A phenylalanine, surrounded by a leucine, several lysines and acidic residues, marks the loop-built site on this target, a Flavobacteriaceae transferase (possibly a single domain of it). The binder is a 72-residue minibinder. All structures here are predicted, and effects on binding are computed from them, not measured.

Target: MSEKATVGSFNNIIEKGVIIRSGVQITNDISIGKGSLINLNCTIGHDSVIGKFVELSPNVNISGHCVIGDLTSIGSGSTVLPNIKIGSNCVIGAGSVITKDIPDNSVVFGVPGKIIKPNN

Starting binder: LKELAERIAKTADGDTFEELKSKLVRLVERYAREKGDKEAAEIAKIIKNMSSSPDNRRKLMRVLRYFLAELQ

Computed backbone of the complex, before any changes:
């Protein structure tokens, strides 16, 4: 018997109204807040907390021990490095690599991600 | 509440961002008060501070759809 199961997908909390698309890989001890959308082929590292009404576009990689604040959107193909906290109501541009914490209400682009303006 | 949410949904495509935001904040604040839902109150605060953008309009629509389903 061949086992191709994903290891580490335990103790997860997925709240009401969350949508998870195909190819998403969720590890263990994560939570996803109500109303969030986790699009195609995203990964969510262990012990990470995704807030309410978050949108992860396709191919977003969230490393372990991350926090994504409420109503934040993360553009396609972006990567969030371990132990990063992204605040609420942020917009992360597609293809960004987030290397340090991002305060609430920020628009961020690039590799490494840089705050380019407030999201107000 | 249900009627308010349905009215907001009916006009949402034609509303300006500020019109949609104002209506949605009113809905979510009322929901928070009537249900004693502190998380909804926090969401309303964030929405209140949003400025117009395609991303933010999409966020408002997701919030609206969530509450429409809750109020069924």
């Amino acid at each position: 018997m061949s086992e191709k199961a994903t290891v580490g997908s335990f103790n997860n909390i997925i709240e009401k109204g969350v949508i998870i698309r195909s190819g998403v890989q969720i590890t263990n001890d994560i939570s996803i807040g109500k109303g969030s959308l986790i699009n195609l082929n995203c990964t969510i590292g262990h012990d990470s907390v995704i807030g309410k009404f978050v949108e992860l576009s396709p191919n977003v990689n969230i490393s372990g021990h991350c926090v994504i604040g409420d109503l934040t959107s993360i553009g396609s193909g972006s990567t969030v490095l371990p132990n990063i906290k992204i605040g609420s109501n942020c917009v992360i541009g597609a293809g960004s690599v987030i290397t340090k914490d991002i305060p609430d209400n920020s628009v961020v682009f690039g590799v490494p991600g840089k705050i380019i303006k407030p999201n107000n | 509440l249900k009627e308010l949410a349905e009215r907001i949904a009916k006009t949402a495509d034609g509303d300006t961002f500020e019109e949609l935001k104002s209506k949605l904040v009113r809905l979510v604040e009322r929901y928070a008060r009537e249900k004693g839902d502190k998380e909804a109150a926090e969401i309303a605060k964030i929405i209140k501070n949003m400025s117009s953008s395609p991303d933010n309009r999409r966020k408002l629509m997701r919030v609206l759809r969530y509450f429409l389903a809750e109020l069924q």

Each mutant is built on and compared with the reference, the best design so far.

## Mutant 1

Q: Binder I43, in helix 3, packs against target K52, F53, D70 and L71. What does I43R do?

A: It is predicted to impair binding severely, and no reliable complex emerges. A long, charged side chain probably fits poorly against F53 and L71.

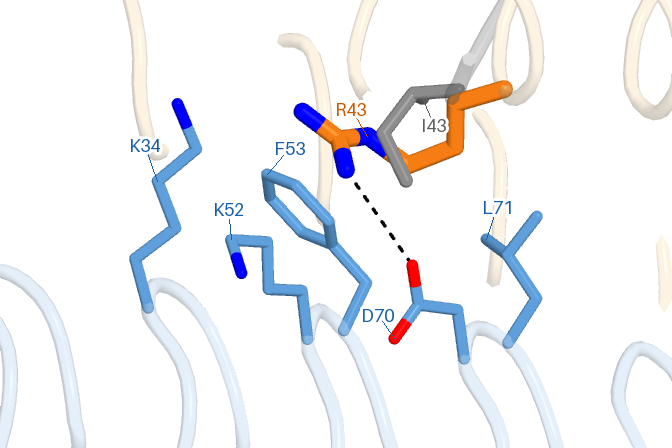
I43R beside target K52, F53, D70 and L71, with the old side chain gray, the new one orange and target residues blue. Here and below, any dashes link polar atoms that lie close in one sampled model; the text counts only contacts that most of the models share.

## Mutant 2

Q: Binder Y66, in helix 4, rests on target K16, K34 and F53. How does Y66R fare?

A: It scores far below the reference, with no dependable placement. Arginine likely loses the ring's packing and brings positive charge toward two lysines.

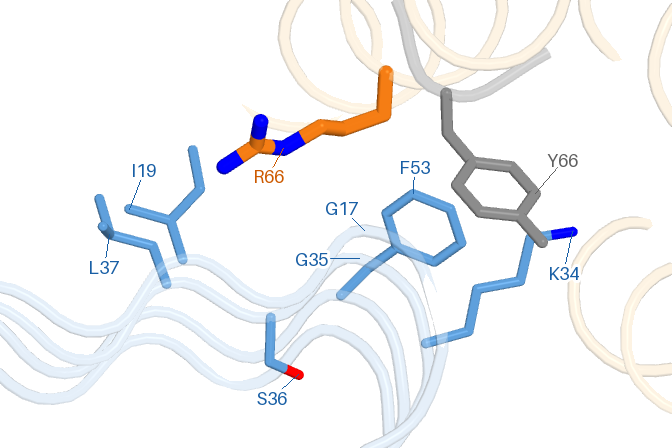
Y66R with target K34, G35 and F53.

## Mutant 3

Q: What about I43L, at the isoleucine touching target K52, F53, D70 and L71?

A: The modelled interaction gets weaker. Leucine keeps only F53 and L71, and binder E39 loses its salt bridge to target K34. Shape seems to matter as well as hydrophobicity.

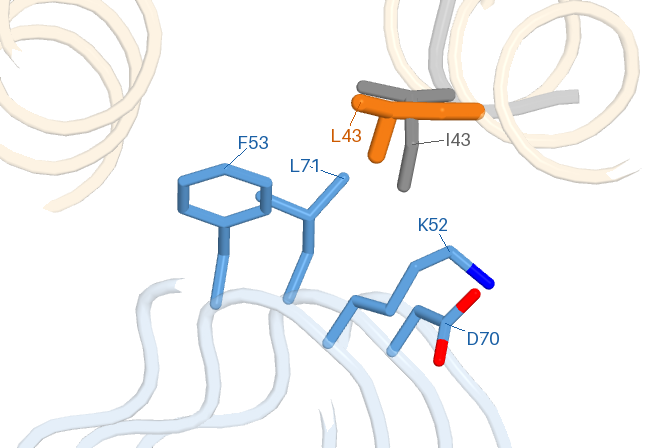
I43L with target K52, F53, D70 and L71.

## Mutant 4

Q: Y66D puts an acid where the ring meets target K16, K34 and F53. What follows?

A: Binding is predicted to weaken greatly. Aspartate forms a salt bridge with K34 and still touches F53, but leaves K16, while binder E39 switches to target K52. Charge pairing apparently cannot replace the ring.

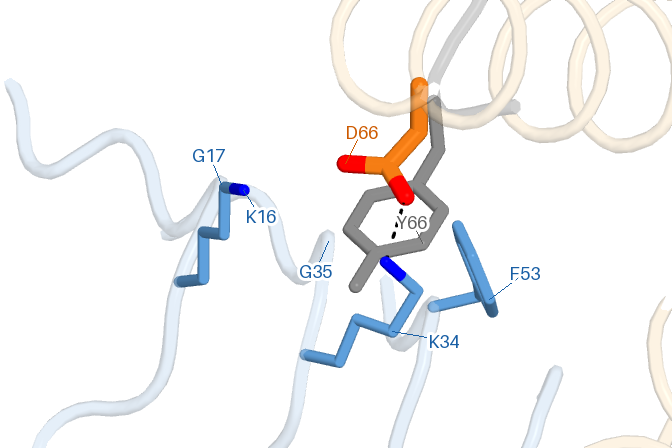
Y66D with target K16, K34 and F53.

## Mutant 5

Q: Binder E39, in helix 3, forms a salt bridge with target K34 and packs on K52. What does E39R do?

A: The calculation strongly disfavors it. Arginine pairs with target D70 but gives up K34 and lies near the positive K52, probably a poor exchange.

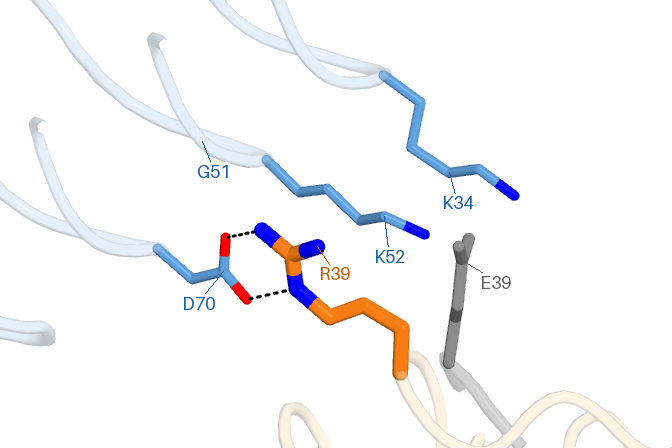
E39R with target K34, K52 and D70.

## Mutant 6

Q: In helix 4, binder N56 grazes target N89 and N119, and E70 packs and pairs with target K16. How do N56D and E70F fare together?

A: They score below the reference. Binder D56 stays peripheral, and F70 packs on target K16 and G17 without a salt bridge. That loss may be responsible, but neither mutation is tested alone.

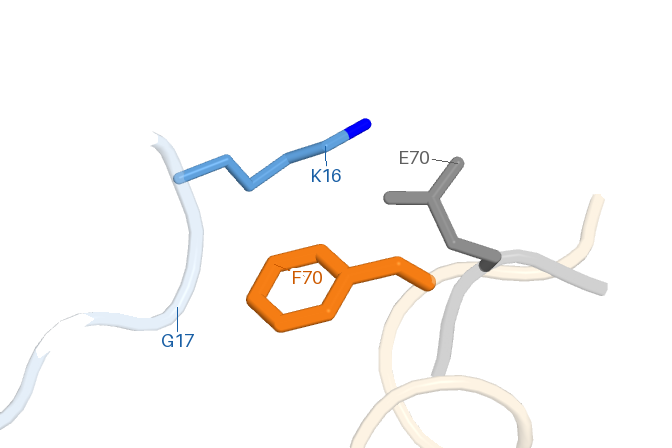
E70F with target K16 and G17.

## Mutant 7

Q: Binder E34, in helix 2, has no lasting target contact, and I47, in helix 3, brushes target L71. What do E34V and I47M do?

A: The pair is predicted to improve binding and joins the reference. Binder V34 remains out of contact and M47 only brushes L71. Binder K59 gains packing on target S73, while M50 leaves L71. These contacts explain little, and neither mutation can be credited alone.

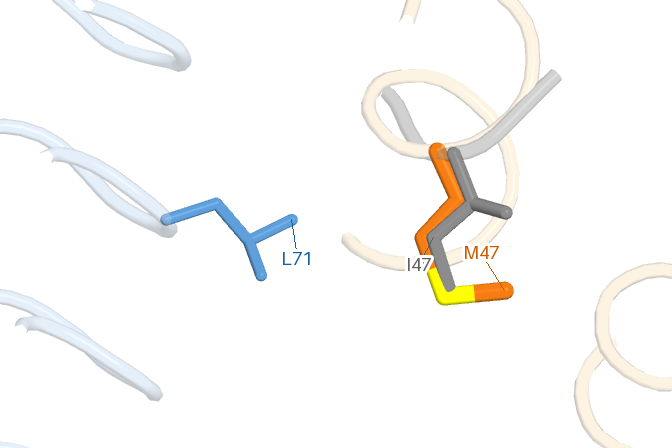
I47M with target L71.

## Mutant 8

Q: Binder K59, in helix 4, hydrogen-bonds to the backbone of target L71 and C90 and packs on L71 and S73. What does K59I do?

A: The modelled interaction gets stronger, so K59I is carried forward. Isoleucine packs on target E55 and L71. Binder R62 gains a salt bridge to E55, binder D55 no longer crowds that acid, and binder N49 gains a backbone hydrogen bond to target N89. Nonpolar packing and better charge pairing plausibly outweigh the lost hydrogen bonds.

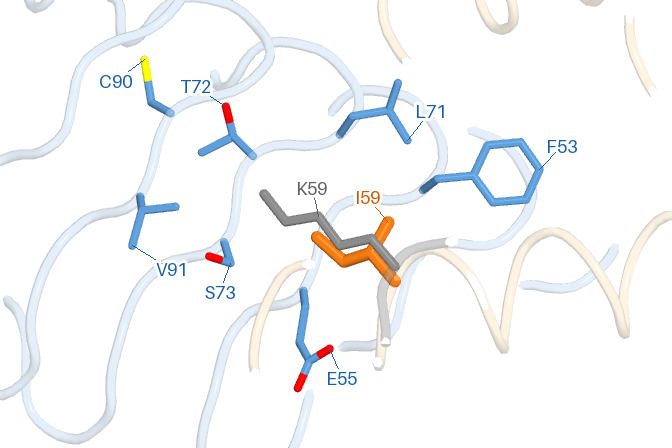
K59I with target E55, L71, S73 and C90.

## Mutant 9

Q: Binder R62, in helix 4, pairs with target E55, packs on L37 and hydrogen-bonds to the G35 and V54 backbone. Y66 covers target K16, G17, K34 and F53. How do R62M and Y66I fare?

A: Together they are predicted to weaken binding. Methionine packs on target S36 and F53 but makes none of arginine's polar bonds, and isoleucine misses K16. Either loss could contribute.

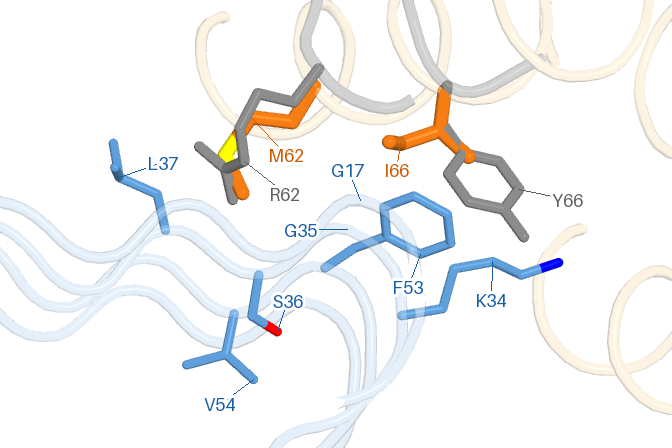
R62M and Y66I with target K34, G35, S36 and F53.

## Mutant 10

Q: Binder M47 now packs on target L71, while R62 engages target G35, L37, V54 and E55. What do M47F and R62E do?

A: This mutant scores far below the reference and has no trustworthy docked position. Glutamate may repel E55, and phenylalanine may crowd L71, but their effects cannot be separated.

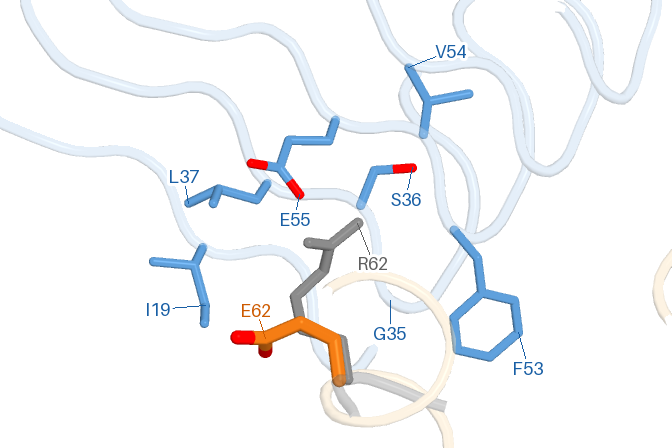
R62E laid onto the earlier design's pose, with target G35, V54 and E55.

## Mutant 11

Q: Binder N49, in helix 3, makes a backbone hydrogen bond to target N89, and I59 packs on target E55 and L71. What about N49Y with I59L?

A: The calculation disfavors the pair. Tyrosine keeps the backbone bond, while leucine trades E55 for target F53. Altered packing is a possible cause, though neither mutation is isolated.

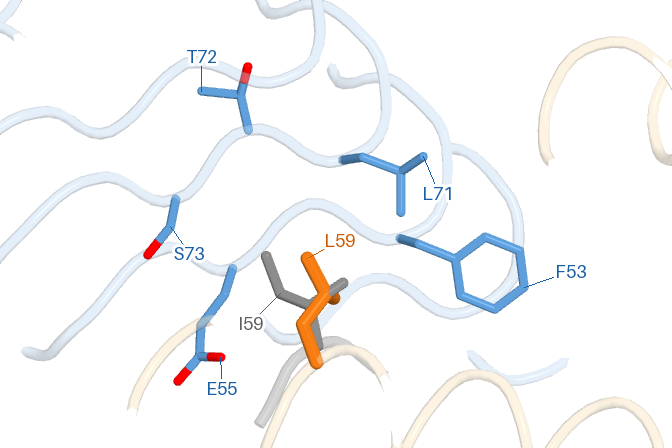
I59L with target F53, E55 and L71.

## Mutant 12

Q: Y66L places leucine where the ring spans target K16, G17, K34 and F53. What happens?

A: The modelled interaction gets much weaker. Leucine reaches only K16 and F53, and binder E39 loses its bridge to K34. The ring's breadth seems to count for more than hydrophobicity alone.

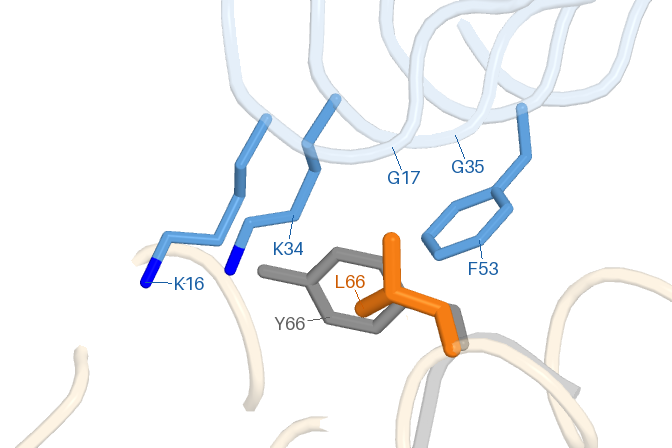
Y66L with target K16, G17, K34 and F53.

## Mutant 13

Q: Binder E39 pairs with target K34, and F67, in helix 4, skims target F53. What do E39K and F67H do?

A: They are predicted to impair binding. Lysine lies against target K52, histidine still skims F53, and binder D37 takes over the K34 bridge. Repulsion would fit the E39R result, although F67H may contribute.

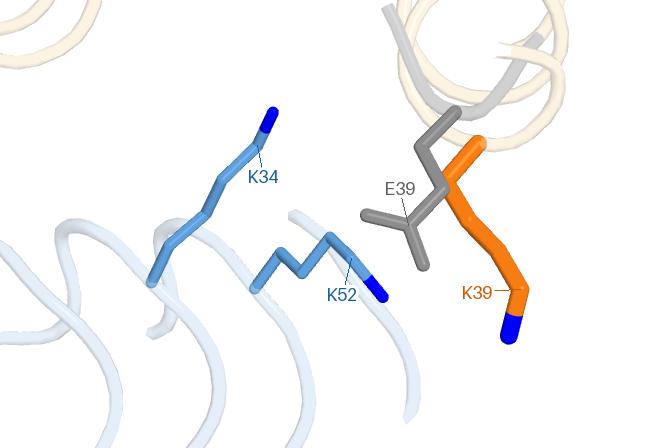
E39K with target K34 and K52.

## Mutant 14

Q: Binder I59 touches target E55 and L71, and F67 lies at the edge of target F53. How do I59V and F67I fare?

A: Binding is predicted to weaken sharply. Valine retains only L71, and I67 makes no stable contact. Both smaller side chains may leave gaps, and their shares are unknown.

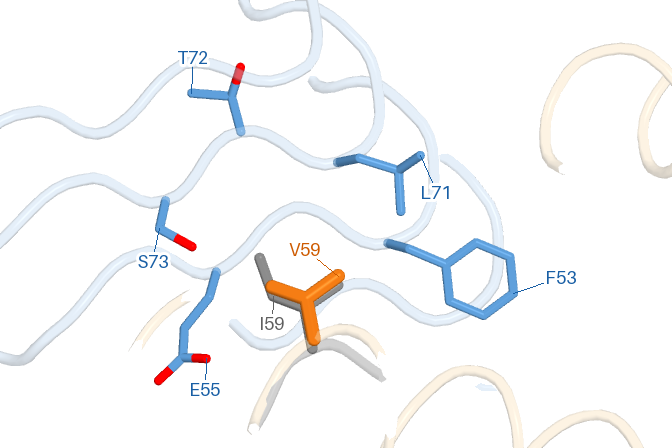
I59V with target E55 and L71.

## Mutant 15

Q: Binder N49 bonds to target N89 through the backbone. What does N49R do?

A: It scores about level with the reference, which stays unchanged. Arginine loses that bond and packs on target N105, perhaps an even trade.

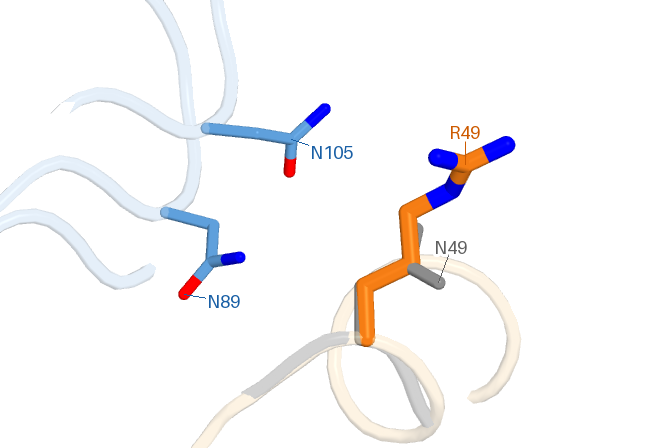
N49R with target N89 and N105.

## Mutant 16

Q: Binder N49 bonds to target N89, and Y66 lies across target K16, G17, K34 and F53. What about N49Y with Y66N?

A: The combination is strongly disfavored by the calculation. Y49 preserves the backbone bond, but N66 touches only F53, and binder E39 moves from K34 to target K52. The other mutations at position 66 point to the missing ring, though N49Y could add to the loss.

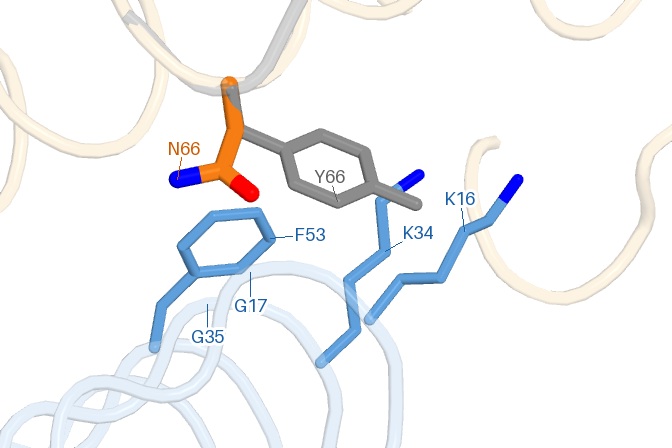
Y66N with target K16, G17, K34 and F53.

## Mutant 17

Q: Binder E70 packs on target K16 and forms a salt bridge with it. What does E70D do?

A: Predicted binding is essentially unchanged, and the reference keeps E70. The shorter acid loses the packing but holds the bridge, suggesting that charge matters more than length here.

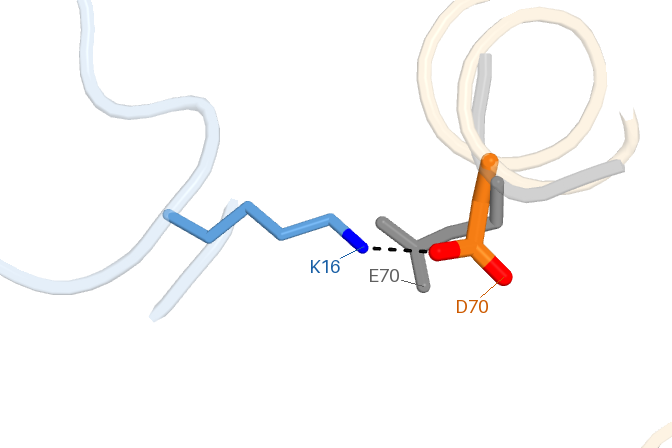
E70D with target K16.

## Mutant 18

Q: In helix 4, binder R58 pairs with target E55, and V63 packs on target F53. What do R58Q and V63F do?

A: They score far below the reference, and the complex cannot be modelled with confidence. Glutamine removes a charge and phenylalanine may collide with F53, so either could be responsible.

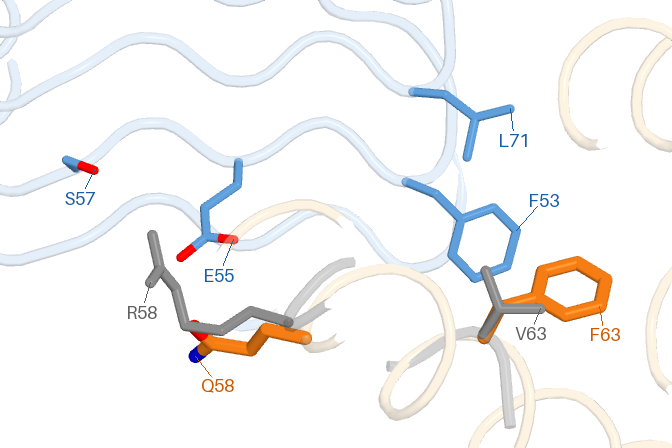
V63F and R58Q with target F53 and E55.

## What the target wants

The best design carries E34V, I47M and K59I. It scores far above the start, with a confidently predicted interface.

Final binder: LKELAERIAKTADGDTFEELKSKLVRLVERYARVKGDKEAAEIAKIMKNMSSSPDNRRILMRVLRYFLAELQ

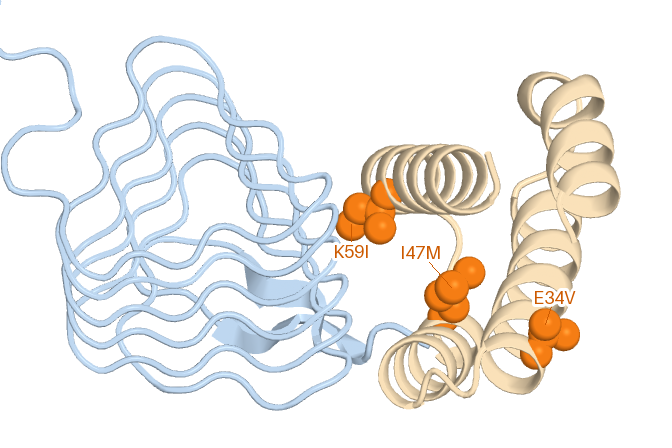
The final complex, with the target pale blue, the binder pale orange and side chains that differ from the start as orange spheres.

The predictions favor nonpolar cover for target F53 and L71, supplied by binder I43, I46, M47, I59 and V63. Isoleucine is preferred at 43 and 59, and tyrosine at 66, where its ring spans target K16, G17, K34 and F53.

Around this core, the calculation favors complementary charges: binder E39 for target K34, either acid at 70 for target K16, and R58 and R62 for target E55. Support for the arginines and V63 comes only from paired mutations. Binder position 49 tolerates arginine.

The predictions argue against positive charge at binder positions 39 and 43, swapping isoleucine for leucine at 43, and replacing the ring at 66 with a smaller or charged side chain.